Nanobody binding to a bacterial heavy-metal-associated domain

The chemical problem at this site is to cover a mixed surface. The target, a bacterial heavy-metal-associated domain-containing protein, offers strands bearing hydrophobic and polar side chains, flanked by charged helical segments. A binder must bury the greasy parts while replacing the water that polar groups lose.

The target sequence is MDTTILVVEQLRDRPTADRLRRLLDGEPGVAGVVALEERGEIYVKHNPARTPYTRLLARLEGEGFRARVKL

The starting nanobody is EVQLQASGGGFVQPGGSLRLSCAASGAIDSDADMGWFRQAPGKEREFVSAILVSFGGLHYYADSVKGRFTISRDNSKNTVYLQMNSLRAEDTATYYCAWGEWWGNDFIVYYWGQGTQVTVSS

Numbering is sequential along each chain, not by an antibody scheme. All structures and binding changes here are computed, with nothing measured at the bench.

Each mutant is compared with the template, the best design so far. Mutations are always in the nanobody, whose CDR2 and CDR3 loops initially meet the target's strands. Framework Tyr60 rests on target Val34 and Leu36, while Asp63 and Lys66 form salt bridges with target Arg14 and Glu38, respectively.

On the matter of Ser54 to Arg with Leu58 to Pro, both in CDR2, predicted binding suffers badly. In the template, Ser54 hydrogen-bonds to target Thr3 and Lys45, and Leu58 lies against target Val34, Leu36 and Tyr43. The mutant has no reliable pose. Arginine may repel the lysine, and proline may distort the loop.

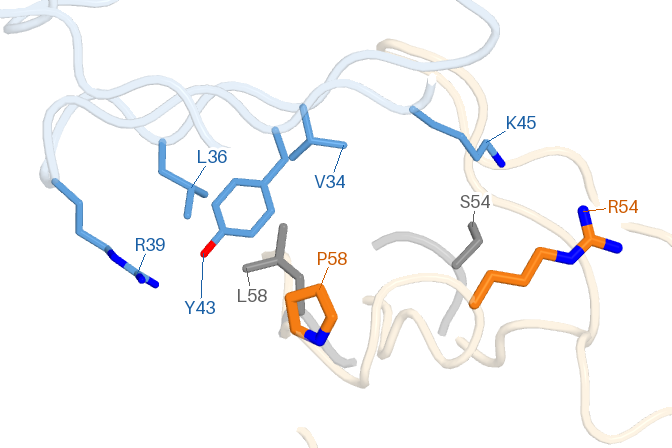
Ser54 to Arg and Leu58 to Pro overlaid on the template pose near target Val34, Leu36, Tyr43 and Lys45, with old side chains gray, new ones orange and target residues blue. Dashes in these pictures mark polar contacts in a single prediction; the text counts only contacts that most of the models share.

Should Phe55 to Val in CDR2 and Trp103 to Leu in CDR3 be made, recognition of the target is expected to continue about unaltered. The pose changes, however. Phe55 spreads across the target's strands, including Val34, Tyr43 and Lys45, whereas valine finds no lasting partner. Position 103 goes from grazing target Ala31 to leaning on Tyr43, perhaps compensating. The template stays.

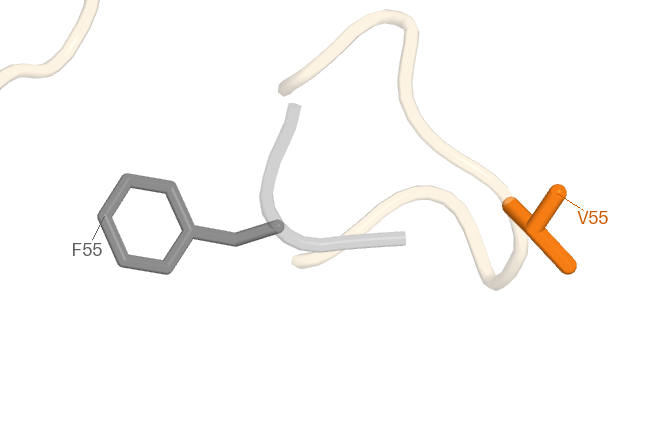
Phe55 to Val, with the old binder overlaid on the new pose and no target residue near enough to draw.

After Ser54 to Asp with Gly104 to Asp in CDR3, predicted affinity is lower. No dependable pose emerges, although aspartate at 54 could in principle pair with target Lys45. The template's Gly104 makes backbone-to-backbone hydrogen bonds with target Ala31 and Val33, a close approach that may leave no room for a side chain.

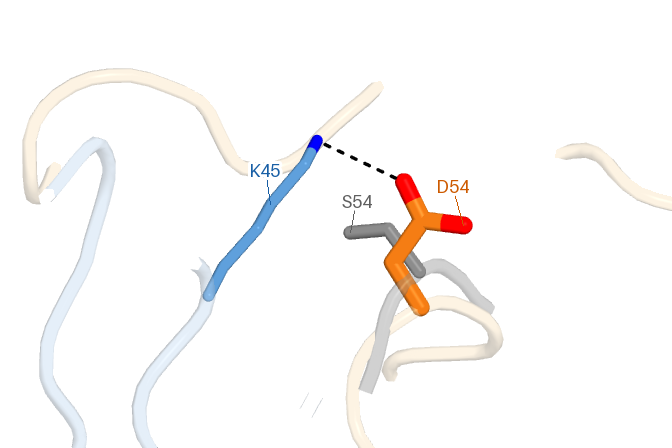
Ser54 to Asp beside target Lys45.

All told, the Phe55 to Asn and Gly104 to Ile mutant is predicted to bind much more weakly. Its placement is uncertain. Asparagine puts a polar amide where the ring covers target Val34 and Tyr43, and branched isoleucine could obstruct the backbone pairing at 104.

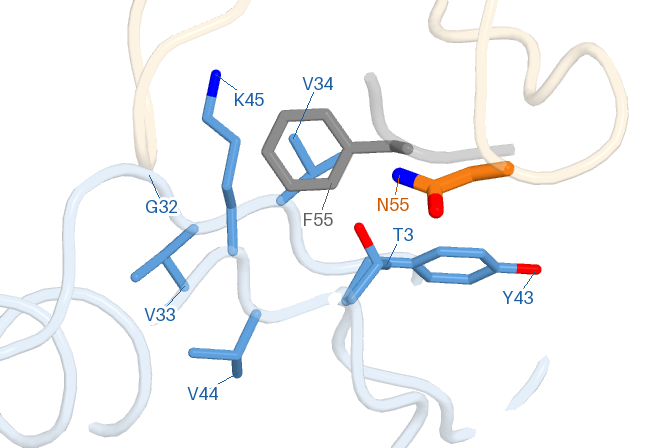
Phe55 to Asn overlaid on the template pose near target Thr3, Val34, Tyr43 and Lys45.

Once Trp103 to Leu and Asn105 to Gln are introduced in CDR3, the nanobody becomes a tighter binder in the prediction. Leucine only brushes target Ala31, as tryptophan does. Glutamine keeps asparagine's contact with target Arg21 and also reaches Asp25. A longer amide plausibly suits this charged helix, though the mutations are not tested separately here. Both enter the template.

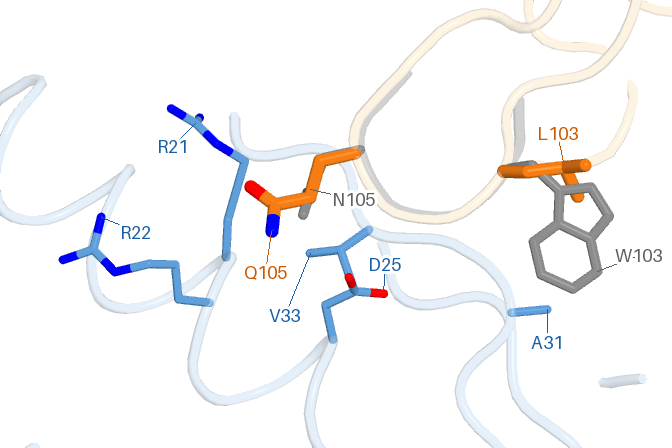
Trp103 to Leu and Asn105 to Gln near target Arg21, Asp25 and Ala31.

With Leu52 to Tyr in CDR2 and Glu101 to Gln in CDR3, modelled binding suffers severely. The template's Leu52 now only skims target Val34, while Glu101 forms a salt bridge with target Lys45. Glutamine removes that charge pairing and tyrosine adds bulk, so either could explain the lack of a credible pose.

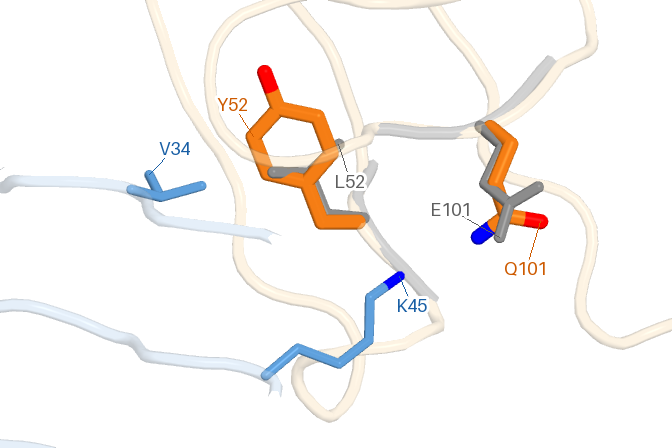
Leu52 to Tyr and Glu101 to Gln overlaid on the template pose beside target Val34 and Lys45.

Should Leu52 to Val and Leu103 to Val be made, recognition is predicted to deteriorate sharply. No trustworthy pose remains. The leucines' faint contacts with target Val34 and Ala31 do not explain this; branching near the backbone may alter the loops' shapes.

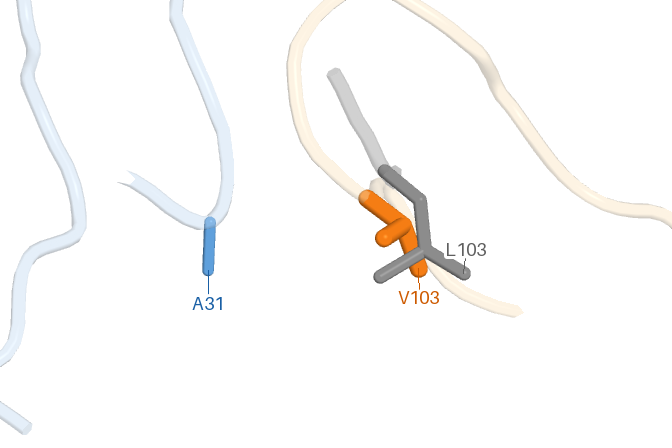
Leu103 to Val overlaid on the template pose beside target Ala31.

After Trp102 to Tyr and Gly104 to Leu in CDR3, computed affinity is far lower. Trp102 normally hydrogen-bonds to the backbone of target Val33, rests on Val34 and uses its own backbone to bond to Lys45. The mutant cannot be placed reliably. Tyrosine lacks the indole NH, and leucine may crowd the strand that Gly104 pairs with.

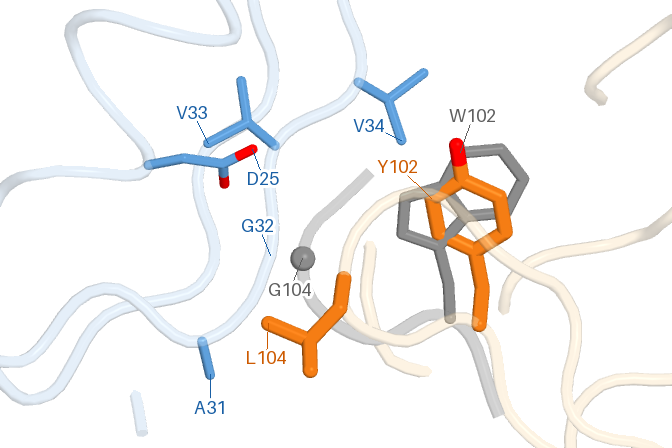
Trp102 to Tyr and Gly104 to Leu near target Ala31, Val33 and Val34.

All told, the Leu58 to Glu and Leu103 to Met mutant binds far more weakly in the model. Its pose is unresolved. Position 103 has little contact to lose, so the likelier cause is a carboxylate on the hydrophobic patch of target Val34, Leu36 and Tyr43.

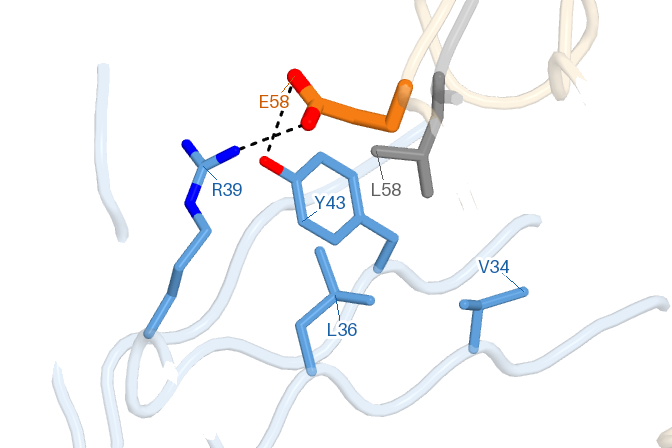
Leu58 to Glu near target Val34, Leu36, Arg39 and Tyr43.

Once Ser54 to Gly and Leu58 to Phe are introduced, the nanobody is expected to be a much weaker binder. No convincing pose appears. Glycine removes the hydroxyl available to target Lys45, and phenylalanine, though hydrophobic, may fit the patch under Leu58 poorly.

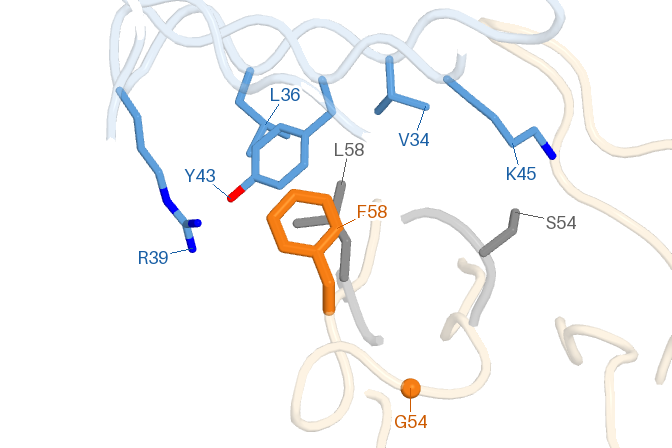
Ser54 to Gly and Leu58 to Phe overlaid on the template pose near target Val34, Leu36, Tyr43 and Lys45.

On the matter of Phe55 to Val with Asp106 to Asn in CDR3, predicted binding improves. Valine keeps contact with target Tyr43 and Lys45 but gives up Gly32 and Val34. The backbone hydrogen bond to target Thr3 passes from Ser54 to Gly56, suggesting that CDR2 resettles. Position 106 has no persistent partner either way, though losing its charge could matter. Both mutations join the template.

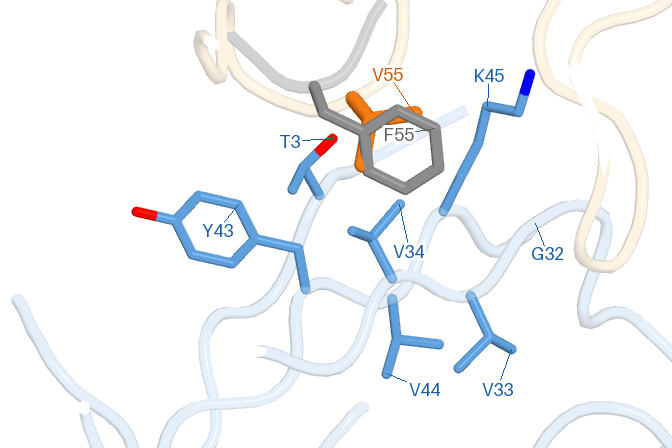
Phe55 to Val near target Thr3, Gly32, Val34, Tyr43 and Lys45.

Should Leu58 to Arg and Leu103 to Arg be made, modelled recognition deteriorates greatly. The mutant has no settled pose. One positive charge replaces the leucine covering target Val34, Leu36 and Tyr43, and the other replaces a leucine lightly touching target Ala31 and Lys45, where repulsion is possible.

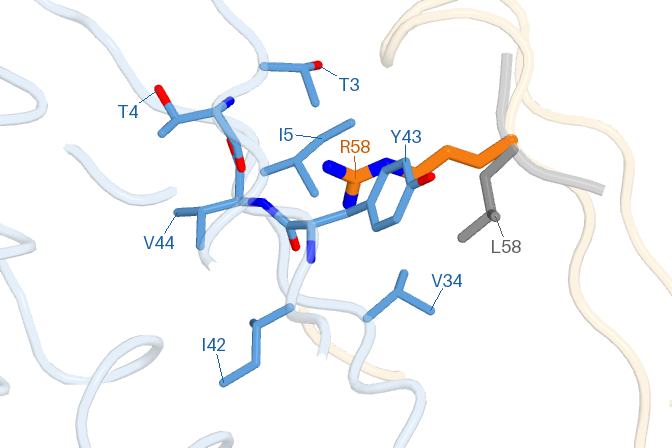
Leu58 to Arg overlaid on the template pose near target Thr3, Val34 and Tyr43.

After Val55 to Phe with Gln105 to Ser, predicted affinity is lower. The ring regains target Gly32 and Val34, and the bond to Thr3 returns from Gly56 to Ser54. Serine hydrogen-bonds to target Asp25 but loses glutamine's contact with Arg21. Added contacts thus guarantee nothing, though either mutation could be responsible.

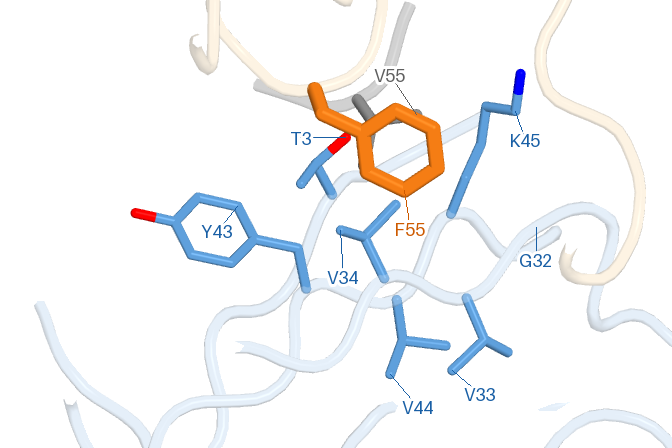
Val55 to Phe near target Thr3, Gly32, Val34, Tyr43 and Lys45.

All told, the Ser54 to Thr mutant is predicted to bind more strongly. Both residues hydrogen-bond to target Lys45. Threonine's extra methyl group may steady the loop or add a little packing while preserving the hydroxyl. This lone mutation is carried into the template.

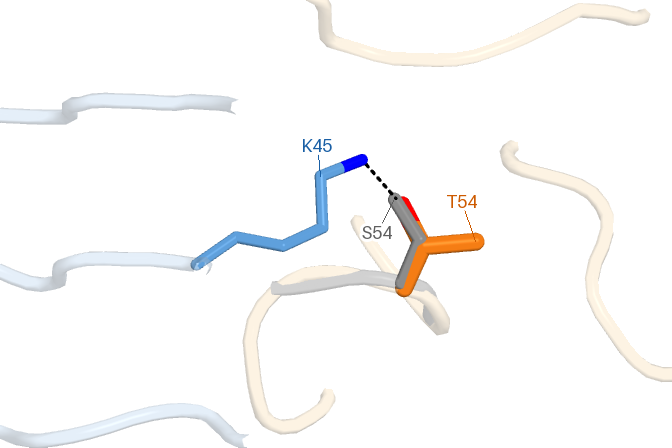
Ser54 to Thr beside target Lys45.

Once Leu52 to Met and Gly56 to Lys are introduced in CDR2, the nanobody becomes a far weaker binder in the model. Its position is undetermined. Leu52 has only marginal contact with target Val34, but Gly56 supplies the backbone bond to target Thr3, perhaps through a turn that lysine adopts less easily.

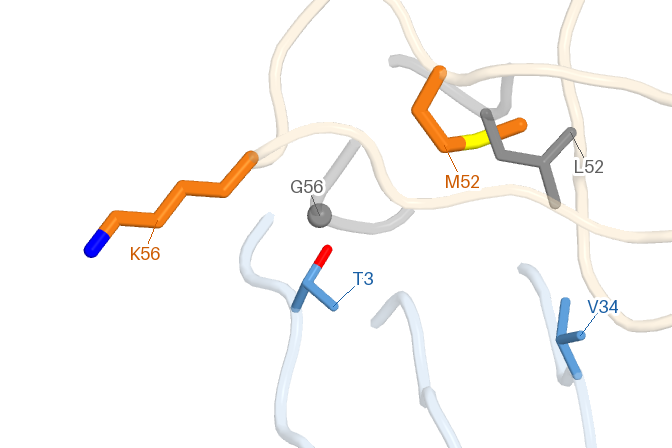
Leu52 to Met and Gly56 to Lys overlaid on the template pose beside target Thr3 and Val34.

With Ile108 to Glu and Tyr110 to Asp in CDR3, predicted binding improves. Neither position holds a contact with the target before or after, so contacts offer no explanation. Loop shape or longer-range attraction to the target's basic residues might contribute. Both mutations are kept.

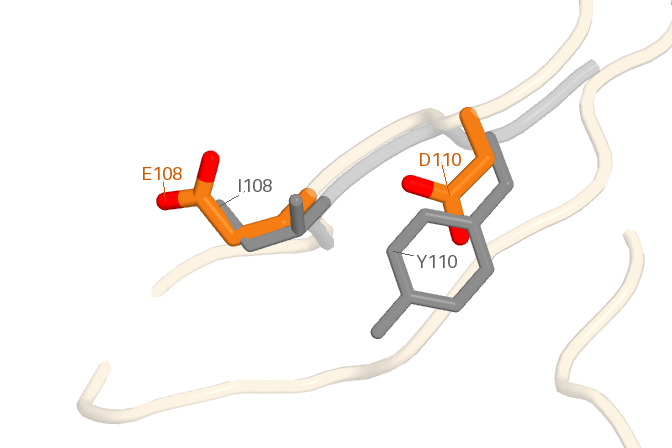
Ile108 to Glu and Tyr110 to Asp, with no target residue near enough to draw.

The best design overall carries Thr54, Val55, Leu103, Gln105, Asn106, Glu108 and Asp110. It has a confidently modelled interface and is predicted to bind far better than the start.

Its sequence is EVQLQASGGGFVQPGGSLRLSCAASGAIDSDADMGWFRQAPGKEREFVSAILVTVGGLHYYADSVKGRFTISRDNSKNTVYLQMNSLRAEDTATYYCAWGEWLGQNFEVDYWGQGTQVTVSS

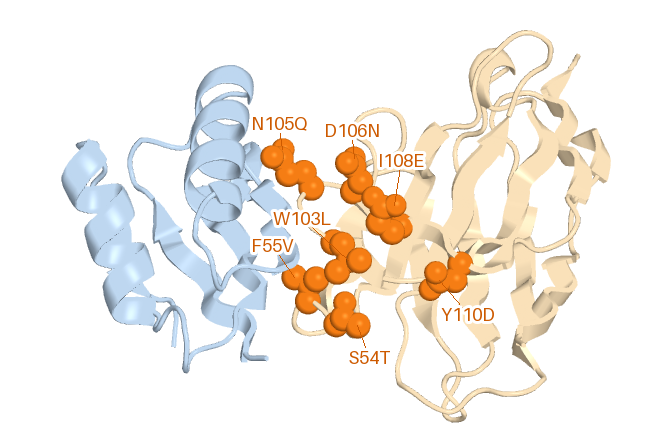
The whole final complex, with the target pale blue, the binder pale orange and side chains that differ from the start as orange spheres.

For this target, the predictions favor hydrophobic cover for Val34, Leu36 and Tyr43, supplied by nanobody Leu58, Tyr60 and Trp102, with compact Val55 at the edge. Target Lys45 is best met by a small hydroxyl side chain at nanobody position 54, preferably threonine, and a carboxylate at 101. Nanobody Trp102 and Gly104 hydrogen-bond to the target's strand backbone, Gly56 bonds to target Thr3, and Gln105 lays a long neutral side chain against target Arg21. The framework salt bridges persist, though no mutant tests them.

The predictions argue against charge, proline or an aromatic ring at nanobody position 58, side chains at 56 or 104, and replacing Leu52 despite its light contact. These cautions all come from double mutants, so the blame on any single position remains an inference.